# Mutating a nanobody against a DUF2267 domain-containing protein

Target, a bacterial DUF2267 domain-containing protein: MDKLTFIKHVMEHANIQDQQAAERGVQIVFSLLSYRLTEEEQSDVAAQLSPDLKRMWNNRVWAANFYRLSGRRLKYRHLIELMSLVDNEIKREGLPINAEAITKAVFHVLKEHISQGESNDIALMLPGEIRDFYKAA

Starting nanobody, numbered sequentially along the chain: EVQLVESGGGLVQPGGSLRLSCAASGGTLSSEGAGWFRQAPGKEREFVAAISRDRDKKAYADSVKGRFTISADNSKNTAYLQMNSLKPEDTAVYYCAKPKSALSLDWGQGTLVTVSS

The two are predicted to dock like this:
């Protein structure tokens, strides 16, 4: 699945009309997801993506890993914390999208396009409430 | 507010070298990691290199490994990107970055690097 098709599926599931806003929403969710993954899992996800989607994923991975390299740690365990992080970035950028809707849509579309084994590995890296949300998405 | 100012860009022939500098003002770089990104015409900004706060870890994009080296001099509040064996594909505006929040970076204004014969 190429990047454009991925974004269009996300728009469909989240009822988003603005493609540029949807793309930014995807990038925000990828960044936050990358924070929970090891470098190995980040690489395993990238290996299952088309070249243009892989580039987008890897750019988010490097931004997240850059934050870690700076000695900073992003902690979130509860679903409300994840939603607040997504919503804060949405509001900072003035995006006309809903935080829960975009997060659920991205998780859903990602799971359709990676292996069941990789999806299970991602779920194991997520805290309990967020793991349940990811599995139900 | 921290300001980041890049310098050292220019025109260079393939196989040549440049050293980019990123000076921070209005704050310190020594308490943060530092990194370099680049944007070629018509493309998204992409990661190039990063160095940890303690300067003991470095990361590079696959396209520049073995050719580029990131470093920092805390006494000068400056990060550097040494670029060797430059290729036409390295032509881009190069941006210095530091963390601002978990999902955002502070950026410099950029410095243009053109690799052309």
């Amino acid at each position: 699945m190429d990047k454009l098709t991925f974004i269009k599926h996300v728009m469909e599931h989240a009822n988003i009309q603005d493609q540029q806003a949807a793309e930014r929403g995807v990038q925000i969710v990828f960044s936050l997801l990358s924070y929970r993954l090891t470098e190995e899992e980040q690489s395993d996800v990238a290996a299952q993506l088309s070249p243009d989607l892989k580039r987008m994923w890897n750019n988010r991975v490097w931004a997240a890993n850059f934050y870690r390299l700076s000695g900073r740690r992003l902690k979130y365990r509860h679903l409300i914390e994840l939603m607040s992080l997504v919503d804060n970035e949405i509001k900072r950028e003035g995006l006309p999208i809903n935080a829960e809707a975009i997060t659920k849509a991205v998780f859903h579309v990602l799971k359709e396009h990676i292996s069941q084994g990789e999806s299970n590995d991602i779920a194991l890296m997520l805290p309990g409430e967020i793991r349940d949300f990811y599995k139900a998405a | 507010e921290v300001q980041l100012v890049e310098s050292g860009g220019g025109l260079v022939q393939p196989g040549g070298s440049l050293r980019l500098s990123c000076a921070a003002s209005g704050g310190t770089l020594s308490s943060e990691g530092a990194g370099w990104f680049r944007q070629a015409p018509g493309k998204e900004r992409e990661f190039v290199a990063a160095i940890s706060r303690d300067r003991d870890k470095k990361a590079y994009a696959d396209s520049v490994k073995g050719r580029f080296t990131i470093s920092a001099d805390n006494s000068k509040n400056t990060a550097y990107l040494q670029m060797n064996s430059l290729k036409p594909e390295d032509t881009a505006v190069y941006y210095c970055a530091k963390p601002k929040s978990a999902l955002s970076l502070d950026w410099g204004q950029g410095t243009l690097v053109t690799v052309s014969s």

All structures and outcomes were computed rather than measured, with each effect inferred by comparing predicted interfaces.

## 1. Glu32Tyr + Pro99Gln + Leu103Trp

In the binder's CDR1, Glu32 formed a salt bridge with target Arg72. In CDR3, Pro99 rested on target Phe66, Tyr67, Ser70 and Arg72, and Leu103 on target Leu32 and Glu89.

Against the starting design, this candidate's predicted binding was judged worse. It could not be placed reliably on the target, so no new contacts could be read. Losing the charge pair or the rigid proline may have hurt, but neither was isolated.

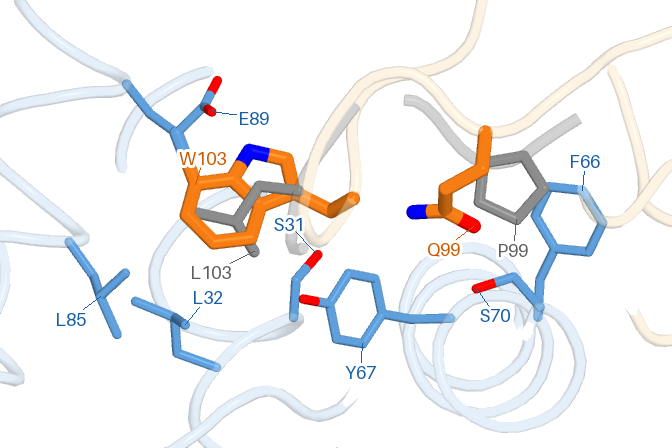
Leu103Trp and Pro99Gln near target Leu32, Phe66, Tyr67 and Glu89, with old side chains gray, new ones orange and target residues blue. Dashes in these pictures mark polar contacts in a single prediction; some don't hold up in repeat predictions, and the text doesn't count them.

## 2. Ala34Met + Leu103Phe

Binder Ala34, in CDR1, grazed target Phe66, while Leu103 lay against target Leu32 and Glu89.

The prediction for this pair was a setback. The binding position was again uncertain, leaving no contacts to explain it, and the starting sequence remained the working design.

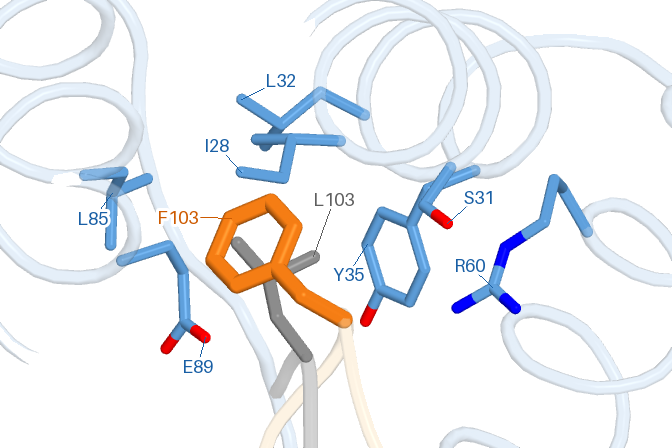
Leu103Phe near target Ile28, Ser31, Leu32 and Glu89.

## 3. Ala102Phe + Leu103Phe + Leu105Phe

All three positions lay in CDR3. Ala102 touched target Tyr67 and Leu74 and made a backbone hydrogen bond to target Tyr35. Leu103 met target Leu32 and Glu89, and Leu105 met target Phe66.

Modelled binding surpassed that of the working design, and all three mutations were kept. Phe102 traded the hydrogen bond for packing across target Ser31, Leu32, Tyr35, Ala64, Tyr67 and Leu74. Phe103 additionally reached target Ile28 and Ser31, Phe105 reached target Ala63, and binder framework Phe37 settled on target Phe66. The rings probably covered this largely hydrophobic, helical surface more fully, though their individual shares were unknown.

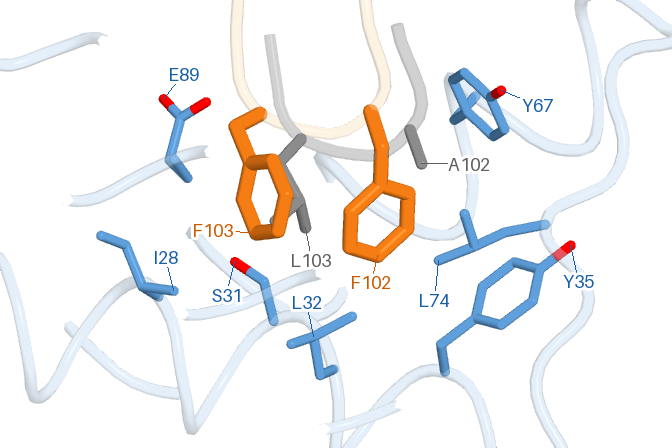
Leu103Phe and Ala102Phe among target Ile28, Leu32, Tyr35, Tyr67 and Leu74.

## 4. Phe102Glu

Binder Phe102 occupied the patch around target Leu32, Tyr35, Tyr67 and Leu74.

With glutamate there, predicted binding dropped sharply, and no dependable arrangement emerged. Burying a carboxylate among nonpolar groups costs it its water, which probably compounded the loss of the ring.

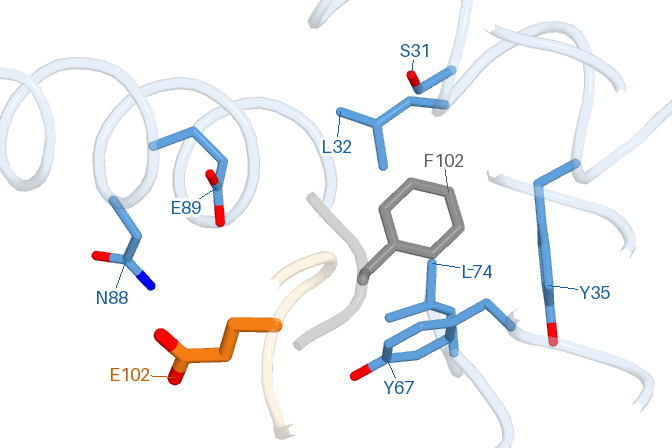
Phe102Glu near target Leu32, Tyr35, Tyr67, Leu74 and Glu89.

## 5. Glu32Ser + Ser101Lys + Phe102Leu

Binder Glu32 paired with target Arg72, CDR3 Ser101 brushed target Tyr67 and Arg72, and Phe102 filled its hydrophobic patch.

Compared with the working design, computed binding was judged far worse, and the candidate's placement was unresolved. Removing an acid and adding a lysine near target Arg72 could have caused repulsion, but the smaller side chain at 102 was also suspect.

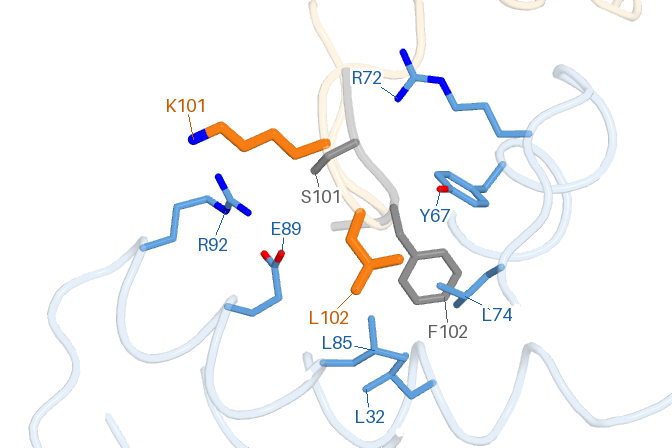
Phe102Leu and Ser101Lys near target Leu32, Tyr67, Arg72 and Leu74.

## 6. Pro99Arg

In the working design, binder Pro99 sat against target Phe66 and Ser70.

In summary, the prediction was a major setback, with no trustworthy model of the complex. Proline may have braced CDR3 while fitting a tight space, whereas arginine was long, flexible and charged like nearby target Arg72.

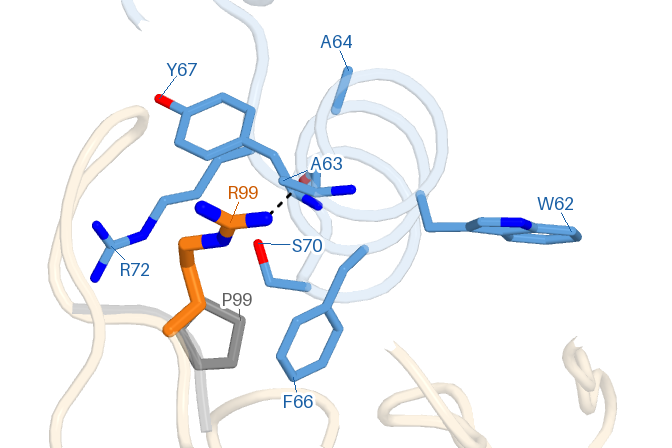
Pro99Arg near target Phe66, Tyr67, Ser70 and Arg72.

## 7. Ala97Tyr

Binder Ala97, at the base of CDR3, made only glancing contact with target Phe66.

This candidate's predicted binding trailed that of the working design. Tyr97 did pack on target Phe66, but binder Phe37 shifted from that ring to target Asn59, and binder Pro99 lost target Ser70. The added bulk apparently displaced neighbours that already fitted.

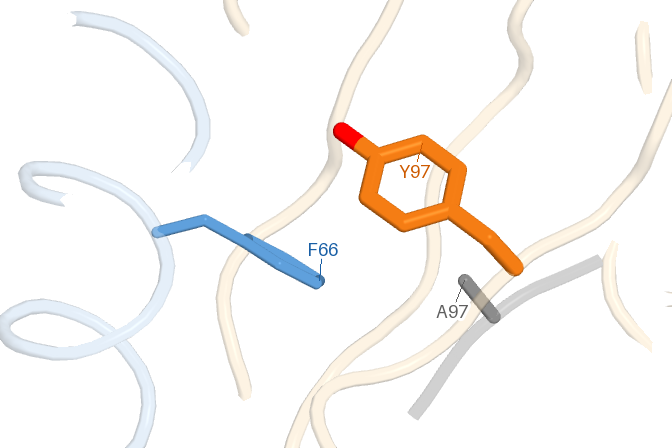
Ala97Tyr beside target Phe66.

## 8. Ser104Met

Binder Ser104, in CDR3, scarcely reached target Arg92.

With methionine, predicted binding went up, and the mutation joined the working design. Met104 lay against target Arg92, whose hydrocarbon stem plausibly offered a nonpolar surface. Meanwhile, framework Glu44 replaced Arg45 as the binder's hydrogen-bonding partner for target Asn59.

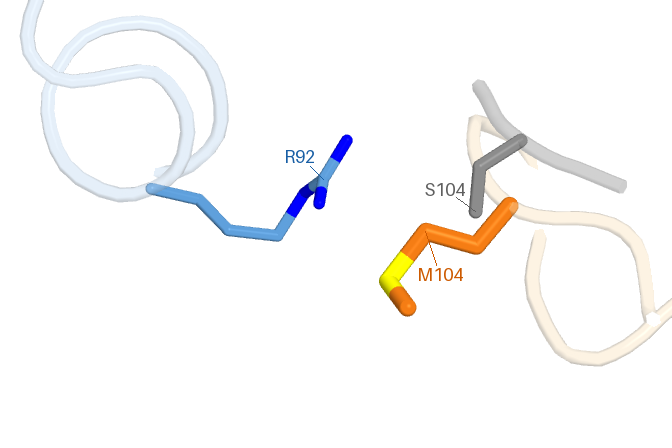
Ser104Met beside target Arg92.

## 9. Gly35Ala + Arg53Val + Ser101Thr

Binder Gly35, in CDR1, skimmed target Phe66. Arg53, in CDR2, leaned on target Gly71, and Ser101 lightly touched target Tyr67 and Arg72.

Set against the working design, modelled binding was judged worse. Ala35 packed on target Phe66, but binder Phe37 lost that contact and Pro99 lost target Tyr67. Val53 held no lasting contact, and Thr101 remained marginal. Crowding near target Phe66 or the shorter reach at 53 could have been responsible.

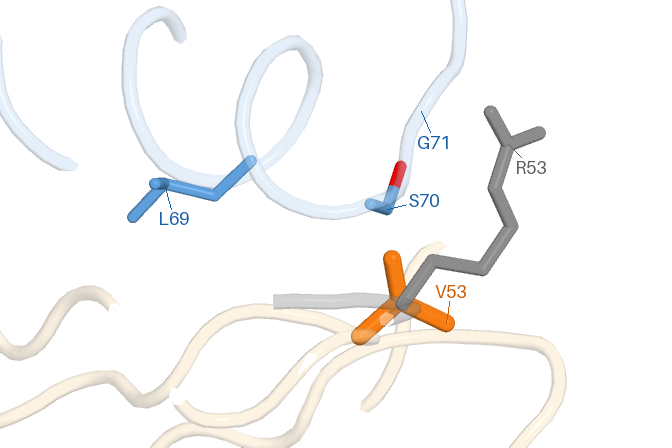
Arg53Val near target Leu69, Ser70 and Gly71.

## 10. Met104Ala

Binder Met104 rested on target Arg92.

Shortening it amounted to a predicted setback. Ala104 no longer engaged the target consistently, although binder Arg45 regained its backbone hydrogen bond to target Asn59. Like serine, alanine seemed too short to pack on the arginine.

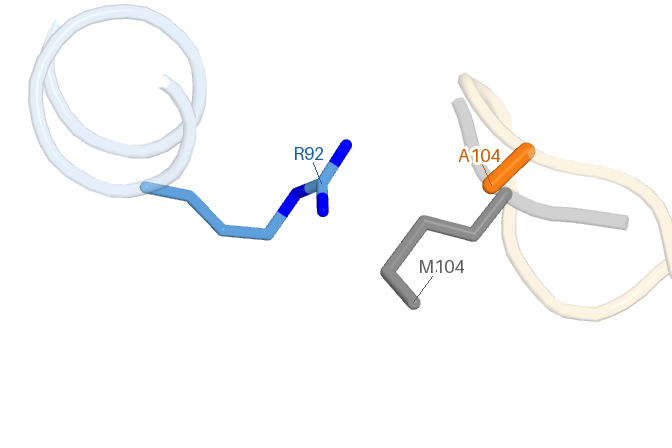
Met104Ala beside target Arg92.

## 11. Ala34Met + Met104Val

Binder Ala34 lay at the fringe of target Phe66, and Met104 still covered target Arg92.

Computed binding exceeded that of the working design, so both mutations were carried forward. Met34 remained peripheral and Val104 still packed on target Arg92, so the contacts did not explain the gain. Ala34Met had also appeared in the unsuccessful second candidate, a reminder that a combination's outcome need not apply to each member.

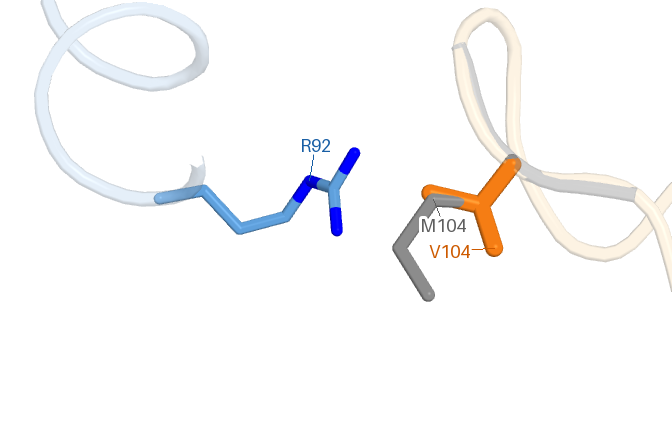
Met104Val beside target Arg92.

## 12. Ala97Leu + Ser101Gly

Binder Ala97 just reached target Phe66, and Ser101 bordered target Tyr67 and Arg72.

Predicted binding fell steeply. Leu97 packed on target Phe66 while binder Phe37 lost it, echoing Ala97Tyr, and Gly101 only brushed target Tyr67. A new backbone hydrogen bond between binder Gly33 and target Ser70 did not compensate. Crowding was again plausible, though glycine may also have loosened CDR3.

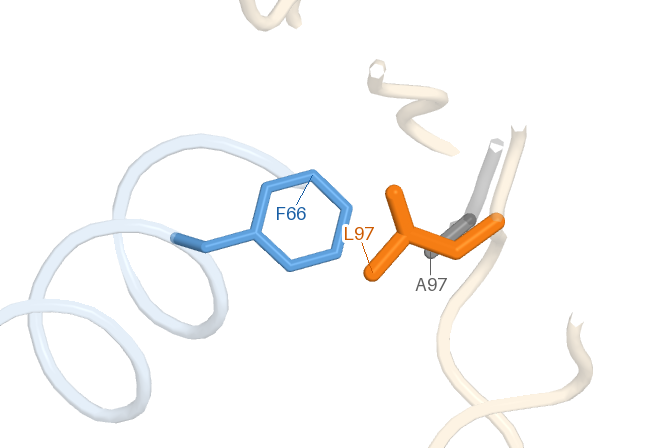
Ala97Leu beside target Phe66.

## 13. Gly33Tyr

Binder Gly33, in CDR1, was in faint contact with target Phe66 and Ser70.

Relative to the working design, predicted binding was judged far worse. Tyr33 pressed on target Phe66, Leu69 and Ser70, but CDR2 Ser52 lost its contact with target Leu69. The ring was probably too large for the gap.

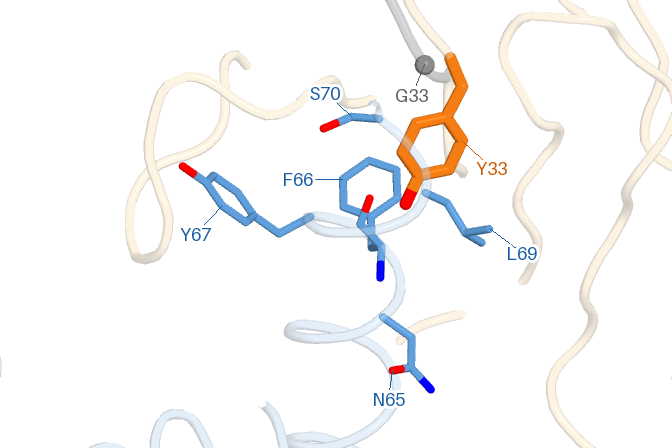
Gly33Tyr near target Phe66, Leu69 and Ser70.

## 14. Arg53Met + Lys100Arg + Phe102Leu

Binder Arg53 now only grazed target Leu69, Ser70 and Gly71. CDR3 Lys100 made a backbone hydrogen bond to target Arg72, and Phe102 spanned its hydrophobic patch.

The computed result was a large setback. Met53 stayed marginal, Arg100 kept the hydrogen bond and Leu102 touched the same residues as phenylalanine, while binder Pro99 lost target Arg72. These modest shifts explained little. Leucine may have filled the patch less completely, but it was never tested alone.

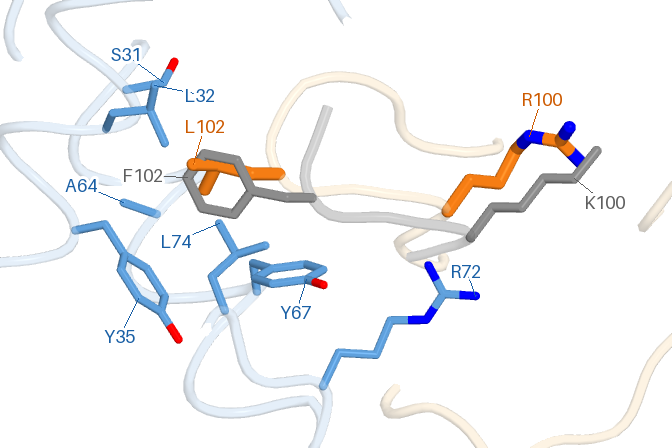
Phe102Leu and Lys100Arg near target Leu32, Tyr35, Tyr67, Arg72 and Leu74.

## 15. Gly33Ala

Binder Gly33, with no side chain, made slight contact with target Phe66 and Ser70.

With alanine, modelled binding surpassed that of the working design, and the mutation was kept. Ala33 packed on target Phe66, Leu69 and Ser70, as tyrosine had, but without dislodging binder Ser52. Binder Arg53 gained a backbone hydrogen bond to target Leu69, and Ala97 closed on target Phe66, although Lys100 lost its bond to target Arg72. A methyl group seemed to fill the gap that a ring had overfilled.

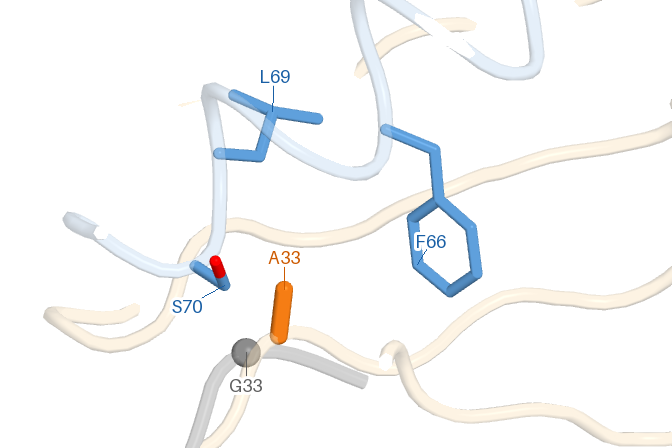
Gly33Ala near target Phe66, Leu69 and Ser70.

## The resulting design

The best design carried Gly33Ala, Ala34Met, Ala102Phe, Leu103Phe, Ser104Val and Leu105Phe. Its interface was modelled with confidence, and it was predicted to bind far better than the start.

Final nanobody: EVQLVESGGGLVQPGGSLRLSCAASGGTLSSEAMGWFRQAPGKEREFVAAISRDRDKKAYADSVKGRFTISADNSKNTAYLQMNSLKPEDTAVYYCAKPKSFFVFDWGQGTLVTVSS

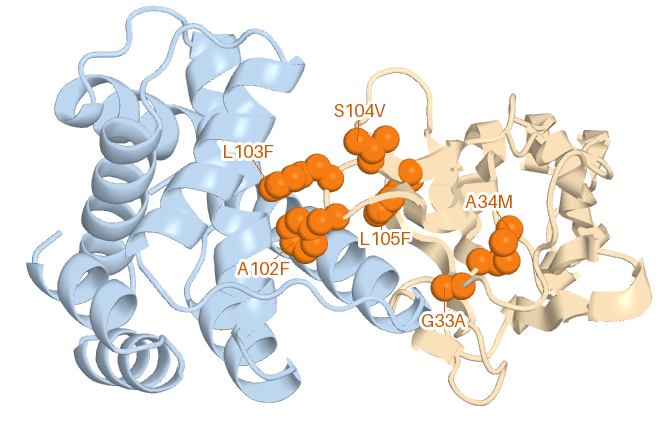
The final complex, with the target pale blue, the binder pale orange and side chains that differ from the start as orange spheres.

## What this target wants

The predictions favored aromatic CDR3 side chains, introduced as a group: binder Phe102 among target Leu32, Tyr35, Tyr67 and Leu74, Phe103 by target Ile28 and Leu32, and Phe105 on target Ala63 and Phe66. Binder position 104 did best with a nonpolar side chain, methionine or valine, able to reach target Arg92.

Around target Phe66, they favored a close fit from small binder residues, Ala33, Ala97 and Pro99, with room left for Phe37. The best design also retained binder Phe47 on target Trp62, CDR2 on target Leu69, and salt bridges from binder Glu32 to target Arg72 and from binder Glu44 to target Lys3.

The changes to avoid, by these predictions, were glutamate at binder position 102, arginine at 99 and bulk at 33 or 97, where a new contact came at the expense of a neighbour's.